# Substitutions in a minibinder against Rpo6

The target is DNA-directed RNA polymerase subunit Rpo6 from Candidatus Bathyarchaeota archaeon.

Target sequence: MASQAIHSDEVDIRIGPPKLTKFEKARIVGARALQISMGAPILIEVPENVKDPIDIALMELEAGVLPITIRRTLPDGTYQDIPLSALIKPKGGER

Starting binder sequence: QPYPNELRIPLSLFPSGGSPRRFAKAIARFDLLALEEEDEPDDDDPAAAEPFVYAEDGDTVSFTLAVSVDEKAVVRALRRFLAQ

Backbone model:
């Protein structure tokens, strides 16, 4: 399960930086936390002491389990659909 | 230059008792709160006056998000929304 798979984990990101921007992260966490607060199923196992929807959403984001796609669009109408997992640092436990 | 973002969320992620339209409405209110938490909006951008665009496209739902909103403003707005 945890070997790096450089070929399969790398998406050629052509619009924007190869990382999730702080604005994108804030919006994803906000939207997901709202879903959680309204009763959406939680996609990870959450410790009993974690109840804040914002904290849960952050944990889901870091776990890479959110099946959300980000569409980045340039002013000329060019866009790229990027799976969220491609913008999150690969699993490796490294800081 | 910031660029417009869309979150594309599959319908299967939504609870069976919850409508994506309800979540889109809640997200729009949350975006408006986040814009109000900005002390100094970046400018008089007409696109910034539009809180969100909701659309269904097959089995996904799209939400257009304001690109310039500071993450601290988003967190503050979310906290206020959840406290209601």
């Amino acid at each position: 399960m945890a070997s790096q798979a450089i070929h399969s984990d790398e998406v050629d990101i052509r619009i924007g930086p190869p990382k999730l921007t702080k604005f994108e992260k804030a919006r994803i966490v906000g939207a997901r936390a709202l879903q959680i607060s309204m009763g959406a199923p939680i996609l990870i196992e959450v410790p009993e002491n974690v109840k804040d929807p914002i904290d849960i959403a952050l944990m889901e984001l870091e776990a890479g389990v959110l099946p959300i796609t980000i569409r980045r669009t340039l002013p000329d109408g060019t866009y790229q659909d990027i799976p969220l997992s491609a913008l999150i640092k690969p699993k490796g436990g490294e800081r | 230059q910031p660029y417009p973002n869309e979150l594309r969320i599959p319908l299967s992620l939504f609870p069976s008792g919850g409508s994506p339209r309800r979540f889109a409405k809640a997200i729009a209110r949350f975006d408006l709160l986040a814009l109000e938490e900005e002390d100094e909006p970046d400018d008089d951008d007409p696109a910034a006056a539009e809180p969100f665009v909701y659309a269904e496209d097959g089995d996904t739902v799209s939400f257009t998000l304001a690109v310039s909103v500071d993450e601290k403003a988003v967190v503050r707005a979310l906290r206020r929304f959840l406290a209601q």

All structures and binding outcomes here come from computation, not measurement.

## 1. P4Y, D44E, S68R, D70T

With P4Y, D44E, S68R and D70T, the variant ranks better than the starting design. Binder Arg68, in a loop, rests against target Phe23, which the shorter serine only grazed. In strand 1, Tyr4 keeps proline's backbone hydrogen bond with target Thr73, while its neighbour Tyr3 gains packing on target Ile15, Pro17 and Leu74.

Binder Thr70 trades a faint contact with target Phe23 for one with Ala26, and binder position 44 still has no steady partner. The added packing may explain the gain, though no substitution is isolated. All four carry forward into the template, the design on which further variants are built.

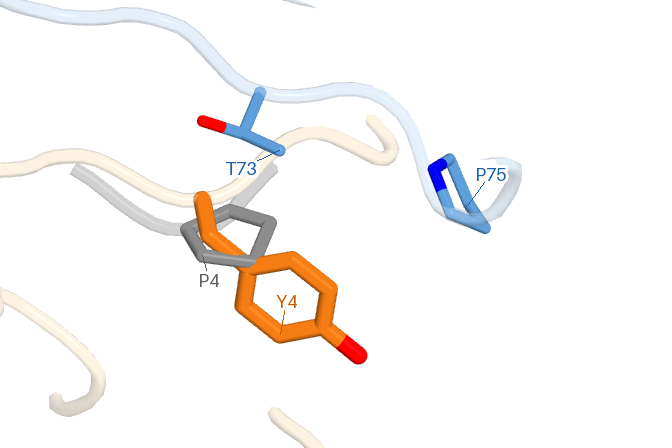
P4Y beside target Thr73 and Pro75, with the old side chain gray, the new one orange and target residues blue. Only one of the repeated predictions is pictured each time, with dashes for its possible hydrogen bonds; the text goes by what most predictions agree on, which may be fewer bonds.

## 2. N5D, F30L

N5D and F30L together are expected to enhance affinity. In binder strand 1, Asp5 still lies against target Glu24, but loses asparagine's hydrogen bond and brings like charges together. In helix 1, Leu30 covers target Gly30 as phenylalanine did, and binder Glu71 gains packing on target Ala26.

The charge pairing looks unfavorable, so these contacts do not readily explain the gain. Both substitutions join the template.

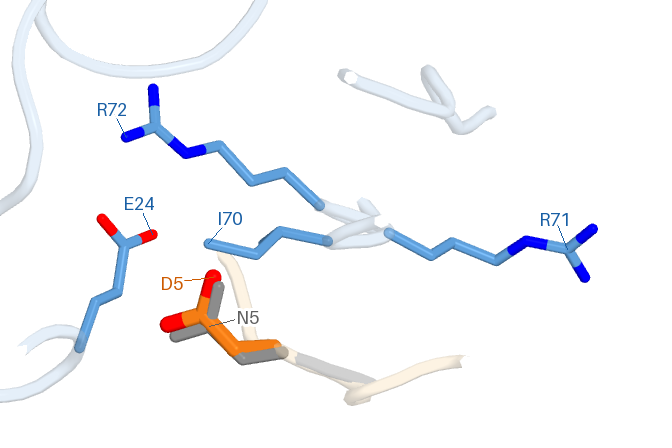
N5D with target Glu24, Ile70, Arg71 and Arg72.

## 3. I9D, F23H, D42N, L65G

The variant carrying I9D, F23H, D42N and L65G ranks far worse and is dropped. It has no reliable bound model, so only the old contacts are known. Binder Ile9 in strand 1 meets target Ile68, binder Phe23 in helix 1 covers target Ala31, Leu34, Gln35 and Met38, and binder loop residue Leu65 leans on target Arg27. Binder Asp42 has no steady contact.

Replacing hydrophobic side chains with a charge, a polar ring and glycine plausibly strips away packing, but their shares cannot be separated.

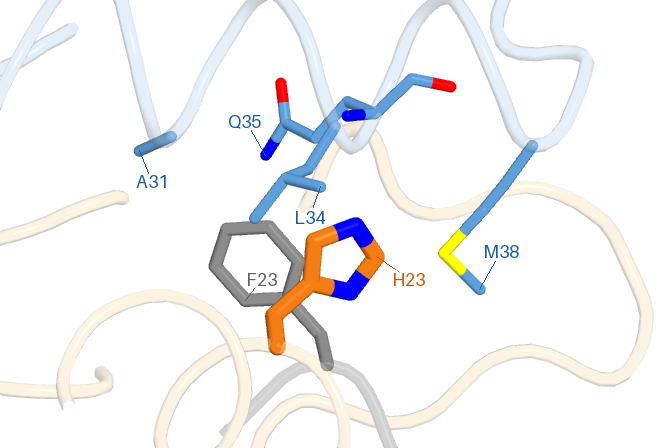
F23H with target Ala31, Leu34, Gln35 and Met38.

## 4. Y3G, L30F

Pairing Y3G with the reversion L30F underperforms in silico. The binder's Tyr3 spreads over target Ile15, Gly16, Pro17, Arg72 and Leu74, whereas glycine only brushes Thr73 and Pro75. Binder Phe30 still covers target Gly30, but binder Asp5, Glu71 and Arg79 lose packing.

Removing the tyrosine ring is a likely cost, although the reversion may contribute. The template stands.

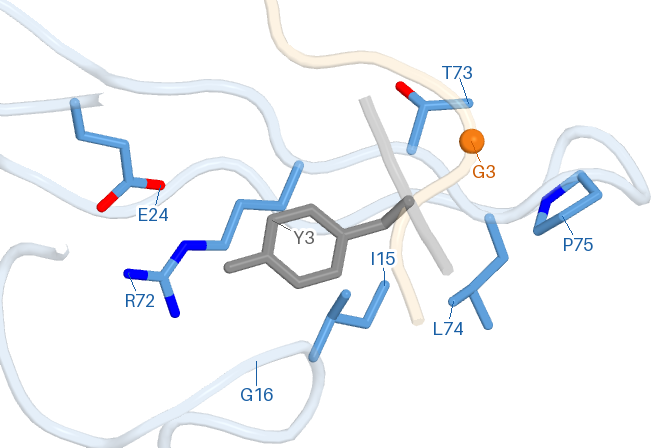
Y3G among target Ile15, Gly16, Arg72, Thr73, Leu74 and Pro75.

## 5. Y4F, A26V

Y4F with A26V leaves predicted affinity about unchanged. Binder Phe4 loses tyrosine's packing on target Thr73 but keeps the backbone hydrogen bond, which needs no hydroxyl. In helix 1, Val26 touches target Leu34 just as alanine did. These conservative changes appear tolerated together, and neither is kept.

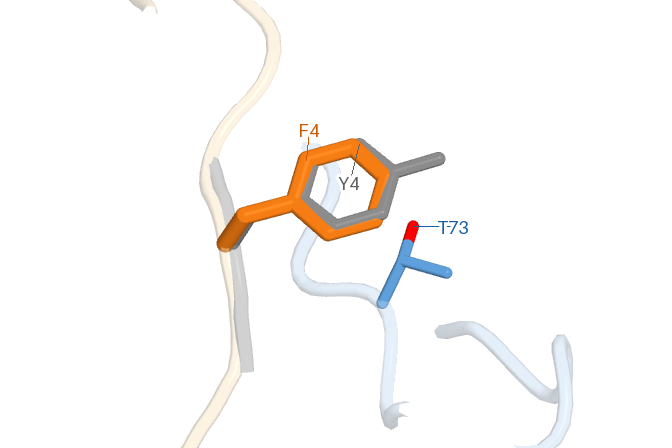
Y4F next to target Thr73.

## 6. L13M, E71D

With L13M and E71D, the variant is inferior by the score. In a binder loop, Met13 retains leucine's contacts with target Pro67 and Ile68 but exchanges Leu43 for Arg32. In helix 2, Asp71 stays against target Ala26 but lacks glutamate's salt bridge to target Lys25.

Aspartate is one methylene shorter and may not reach the lysine. Either lost contact could matter, and the template is retained.

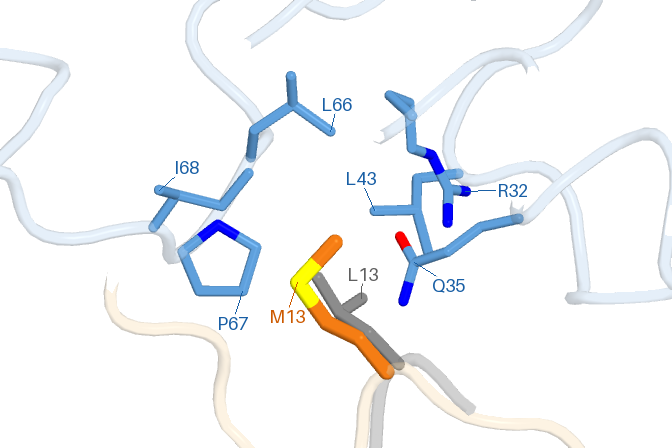
L13M with target Arg32, Leu43, Pro67 and Ile68.

## 7. Y3Q, P10E

Y3Q and P10E are expected to reduce affinity greatly. The variant cannot be placed on the target with confidence. In the template, binder Tyr3 covers the target loop from Ile15 to Pro17, and binder Pro10 in strand 1 sits against target Pro67. Flexible polar side chains probably replace these rings poorly, loosening both ends of the strand. Neither is adopted.

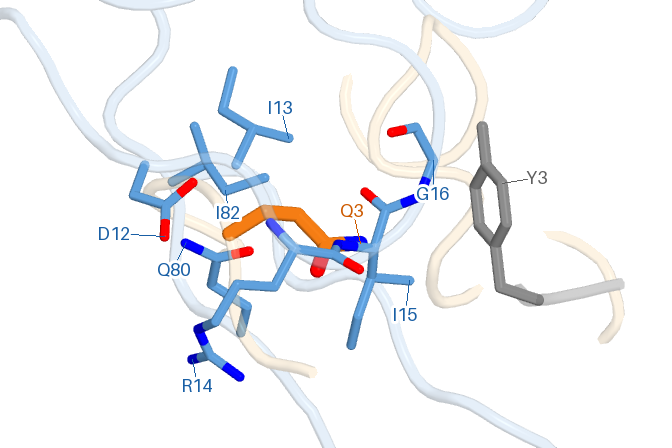
Y3Q, with the variant laid onto the template's pose, near target Arg14, Ile15 and Gly16.

## 8. P2L, Y4W, I9H, V69F

The combination of P2L, Y4W, I9H and V69F ranks far worse and is discarded. No dependable complex emerges. In the template, binder loop residues Pro2 and Val69 only skim the target, while binder Tyr4 pairs with target Thr73 and binder Ile9 meets target Ile68.

Histidine may suit that aliphatic contact badly, or the bulkier residues elsewhere may crowd the fold or the interface.

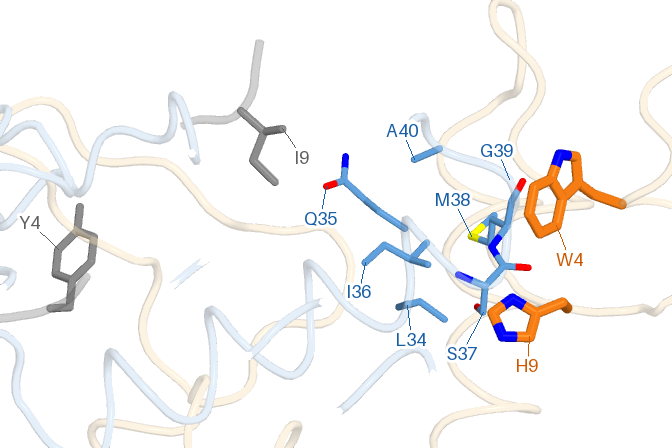
Y4W and I9H, with the variant laid onto the template's pose, and target Leu34 through Ala40.

## 9. F23L, L82Y

F23L plus L82Y ranks about level with the template. Binder Leu23 holds target Leu34 and Gln35 but gives up Ala31 and Met38. In helix 2, where leucine made only glancing contact, Tyr82 lies against target Ser37 and hydrogen-bonds to the backbone of target Ala33. Packing on target Leu34 also shifts from binder Ile27 to Leu30.

A smaller hydrophobic residue may suffice at position 23, or the tyrosine may offset a loss. Neither carries forward.

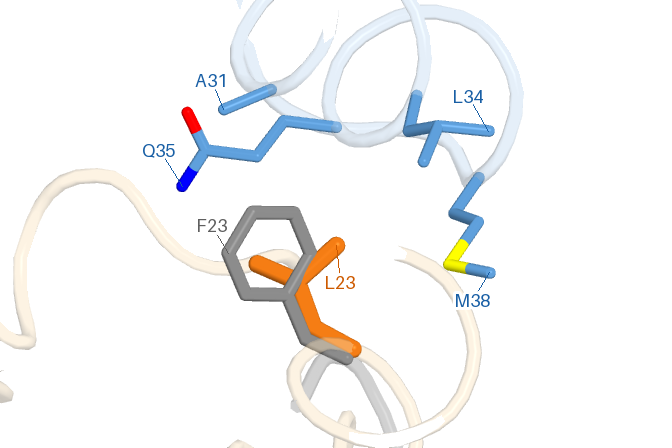
F23L facing target Ala31, Leu34, Gln35 and Met38.

## 10. Q1N, L65Q

Q1N and L65Q make little difference by the score. The binder's first residue loses its contact with target Leu74, and Gln65 only grazes target Arg27, where leucine packed. Meanwhile, binder Asp5 and Leu7 gain contacts with target Ile70 and Arg27, respectively. The lost packing seems either minor or compensated, and the template stays.

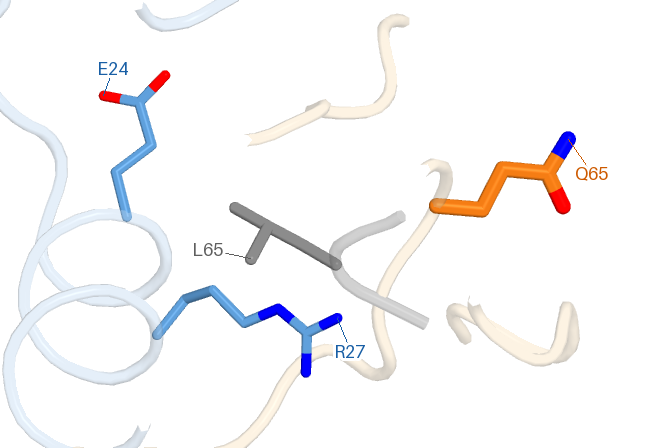
L65Q near target Glu24 and Arg27.

## 11. E6S, L7A, L65D, L82M

The variant with E6S, L7A, L65D and L82M underperforms severely in silico and is set aside. Its bound position is uncertain. In the template's strand 1, Glu6 pairs its backbone with target Arg71 and packs against it, while binder Leu7 meets target Ile28. Serine and alanine offer much less surface for this packing.

Binder Leu65 lies against target Arg27, and binder Leu82 is marginal. Trimming the strand is a plausible cause, but the other substitutions cannot be excluded.

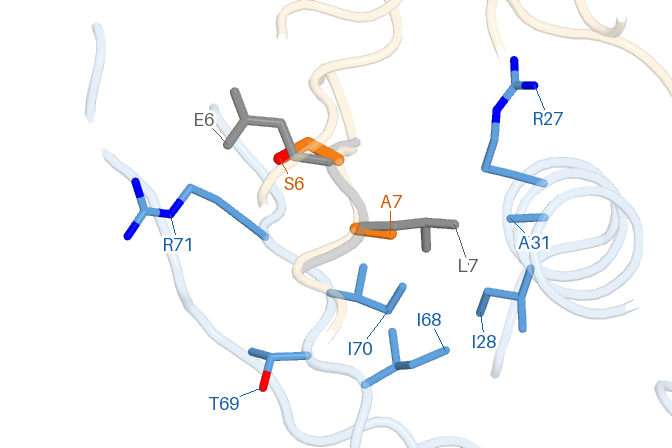
E6S and L7A with target Arg27, Ile28 and Ile68 through Arg71.

## 12. I9K, F23R

Introducing I9K and F23R gives a variant that is far inferior by the score. No trustworthy pose is found. Both substitutions put positive charge where the binder meets largely nonpolar surface: target Ile68, and the helix face bearing Ala31, Leu34 and Met38. Burying a charge without a partner is costly, which could explain this result as well as variant 3. The template is unchanged.

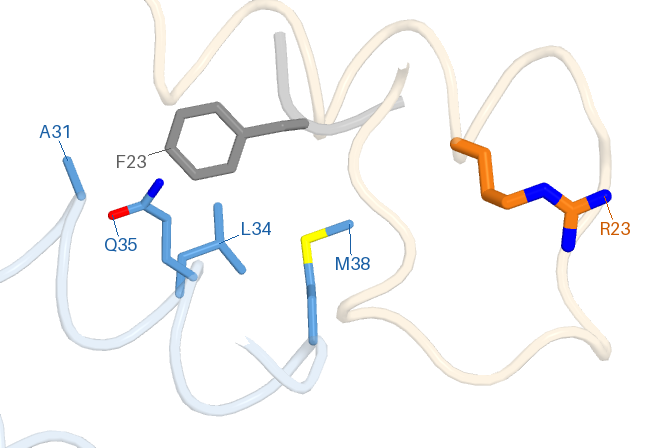
F23R, with the variant laid onto the template's pose, beside target Ala31, Leu34, Gln35 and Met38.

## 13. P46G, E50R

With P46G and E50R, the variant outperforms the template in silico. Neither binder loop position had a steady target contact; now Gly46 brushes target Phe23, and Arg50 still has none. Nearby, binder Glu44 gains packing and a salt bridge with target Lys22. Binder Leu7 also picks up target Arg27, while binder Tyr3 loses target Leu74.

Glycine's flexibility or the charge reversal may let the loop present Glu44 to the lysine. Both substitutions enter the template.

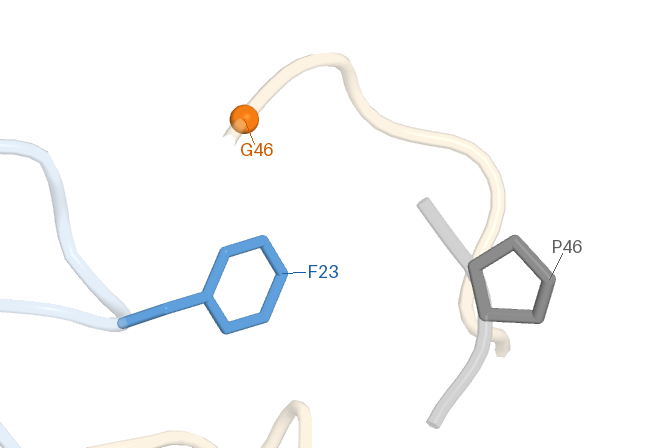
P46G near target Phe23, with the old binder laid onto the new pose.

## 14. L13M, L82F

L13M with L82F ranks about the same as the new template. Binder Met13 again trades target Leu43 for Arg32, this time adding a hydrogen bond from its backbone to target Gln35. Binder Phe82 rests on target Ser37 as leucine does, so the larger ring finds no new partner. Neither is retained.

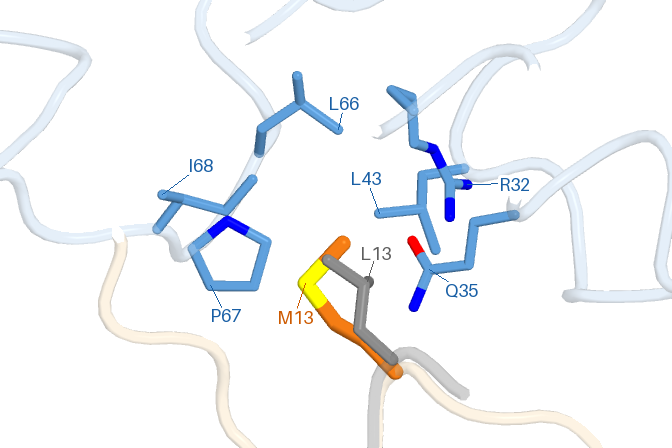
L13M beside target Arg32, Gln35, Leu43, Pro67 and Ile68.

## 15. L13M, F52L

L13M and F52L are expected to reduce affinity. Binder Met13 makes the same exchange of target Leu43 for Arg32, and loop residue Leu52 loses phenylalanine's light touch on target Arg27. Binder Leu7 also leaves that arginine, and binder Glu44 separates from target Lys22.

Phe52 may help support the binder's loop, although its effect is not isolated. The template stands.

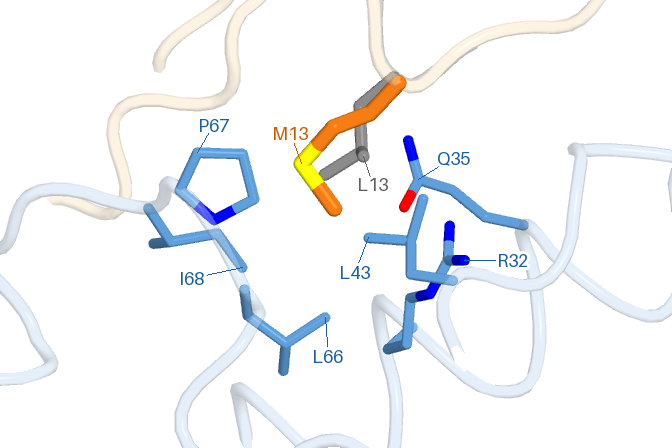
L13M among target Arg32, Leu43, Pro67 and Ile68.

## 16. L13M, L65A

Combining L13M with L65A ranks worse, and neither is kept. Binder Met13 contacts target Arg32, Gln35, Pro67 and Ile68, but no longer Leu43. Binder Leu65 only skims target Phe23, Glu24 and Arg27 in this template, whereas Ala65 hydrogen-bonds to that arginine through its backbone.

Binder Tyr3 regains target Leu74, but binder Glu44 loses its packing and salt bridge with target Lys22. The losses apparently outweigh the added contacts.

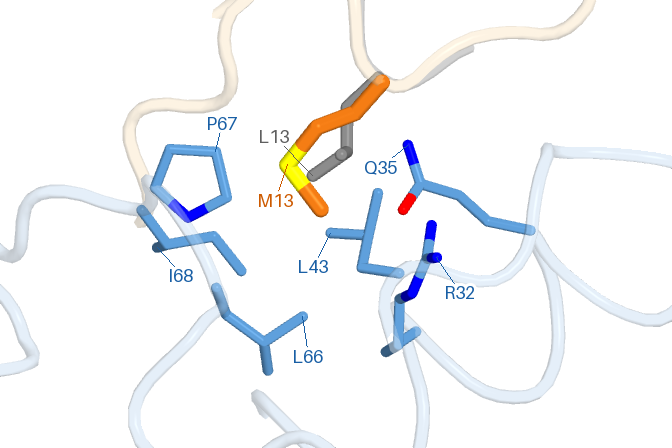
L13M with target Arg32, Gln35, Leu43, Pro67 and Ile68.

## 17. L65A, V67Y

The variant bearing L65A and V67Y underperforms in silico. In the binder loop, Ala65 settles against target Arg27, and Tyr67 just reaches it, where valine had no steady contact. Binder Glu44 again parts from target Lys22. That loss is shared with variants 15 and 16, suggesting a useful salt bridge that is sensitive to changes elsewhere. Neither substitution is adopted.

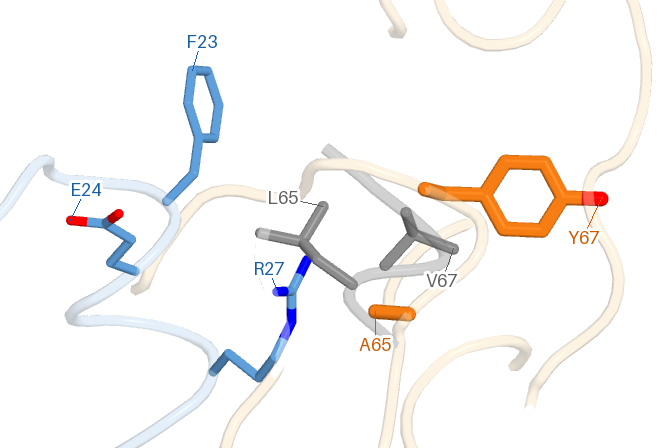
L65A and V67Y with target Phe23, Glu24 and Arg27.

## The resulting design and what Rpo6 favors

Variant 13 is the best overall and ranks far better than the start. It carries P4Y, N5D, F30L, D44E, P46G, E50R, S68R and D70T.

Final binder sequence: QPYYDELRIPLSLFPSGGSPRRFAKAIARLDLLALEEEDEPDDEDGAAARPFVYAEDGDTVSFTLAVRVTEKAVVRALRRFLAQ

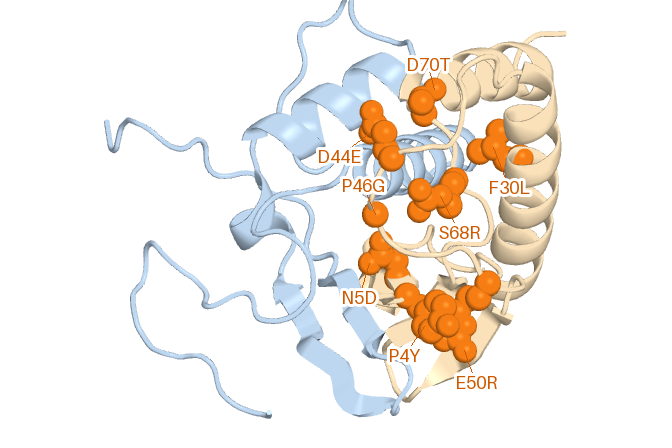
The final complex, with the target pale blue, the binder pale orange and side chains that differ from the start as orange spheres.

The predictions favor a binder strand whose positions 4, 6 and 8 pair through the backbone with target Thr73, Arg71 and Thr69. Around it, they favor an aromatic residue at position 3, aliphatic residues at 7 and 9, and proline at 10. Leucine remains the choice at 13, where it reaches target Leu43; no methionine variant ranks better.

Against the target helix spanning Gly30 to Met38, the models favor hydrophobic binder residues at 23, 26, 27, 30 and 81, while position 82 appears to accept aromatic rings. Binder Val75 and Leu78 cover target Ile54, and binder Arg68 supplies a long side chain against target Phe23. Charges appear best placed where they have partners: binder Glu44, Glu71 and Arg79 with target Lys22, Lys25 and Asp52, respectively.

The predictions disfavor polar or charged residues at binder positions 9 and 23, loss of the Tyr3 ring, trimming of the strand's side chains, and changes that break the lysine salt bridges. Because every variant combines substitutions, each of these preferences is an inference.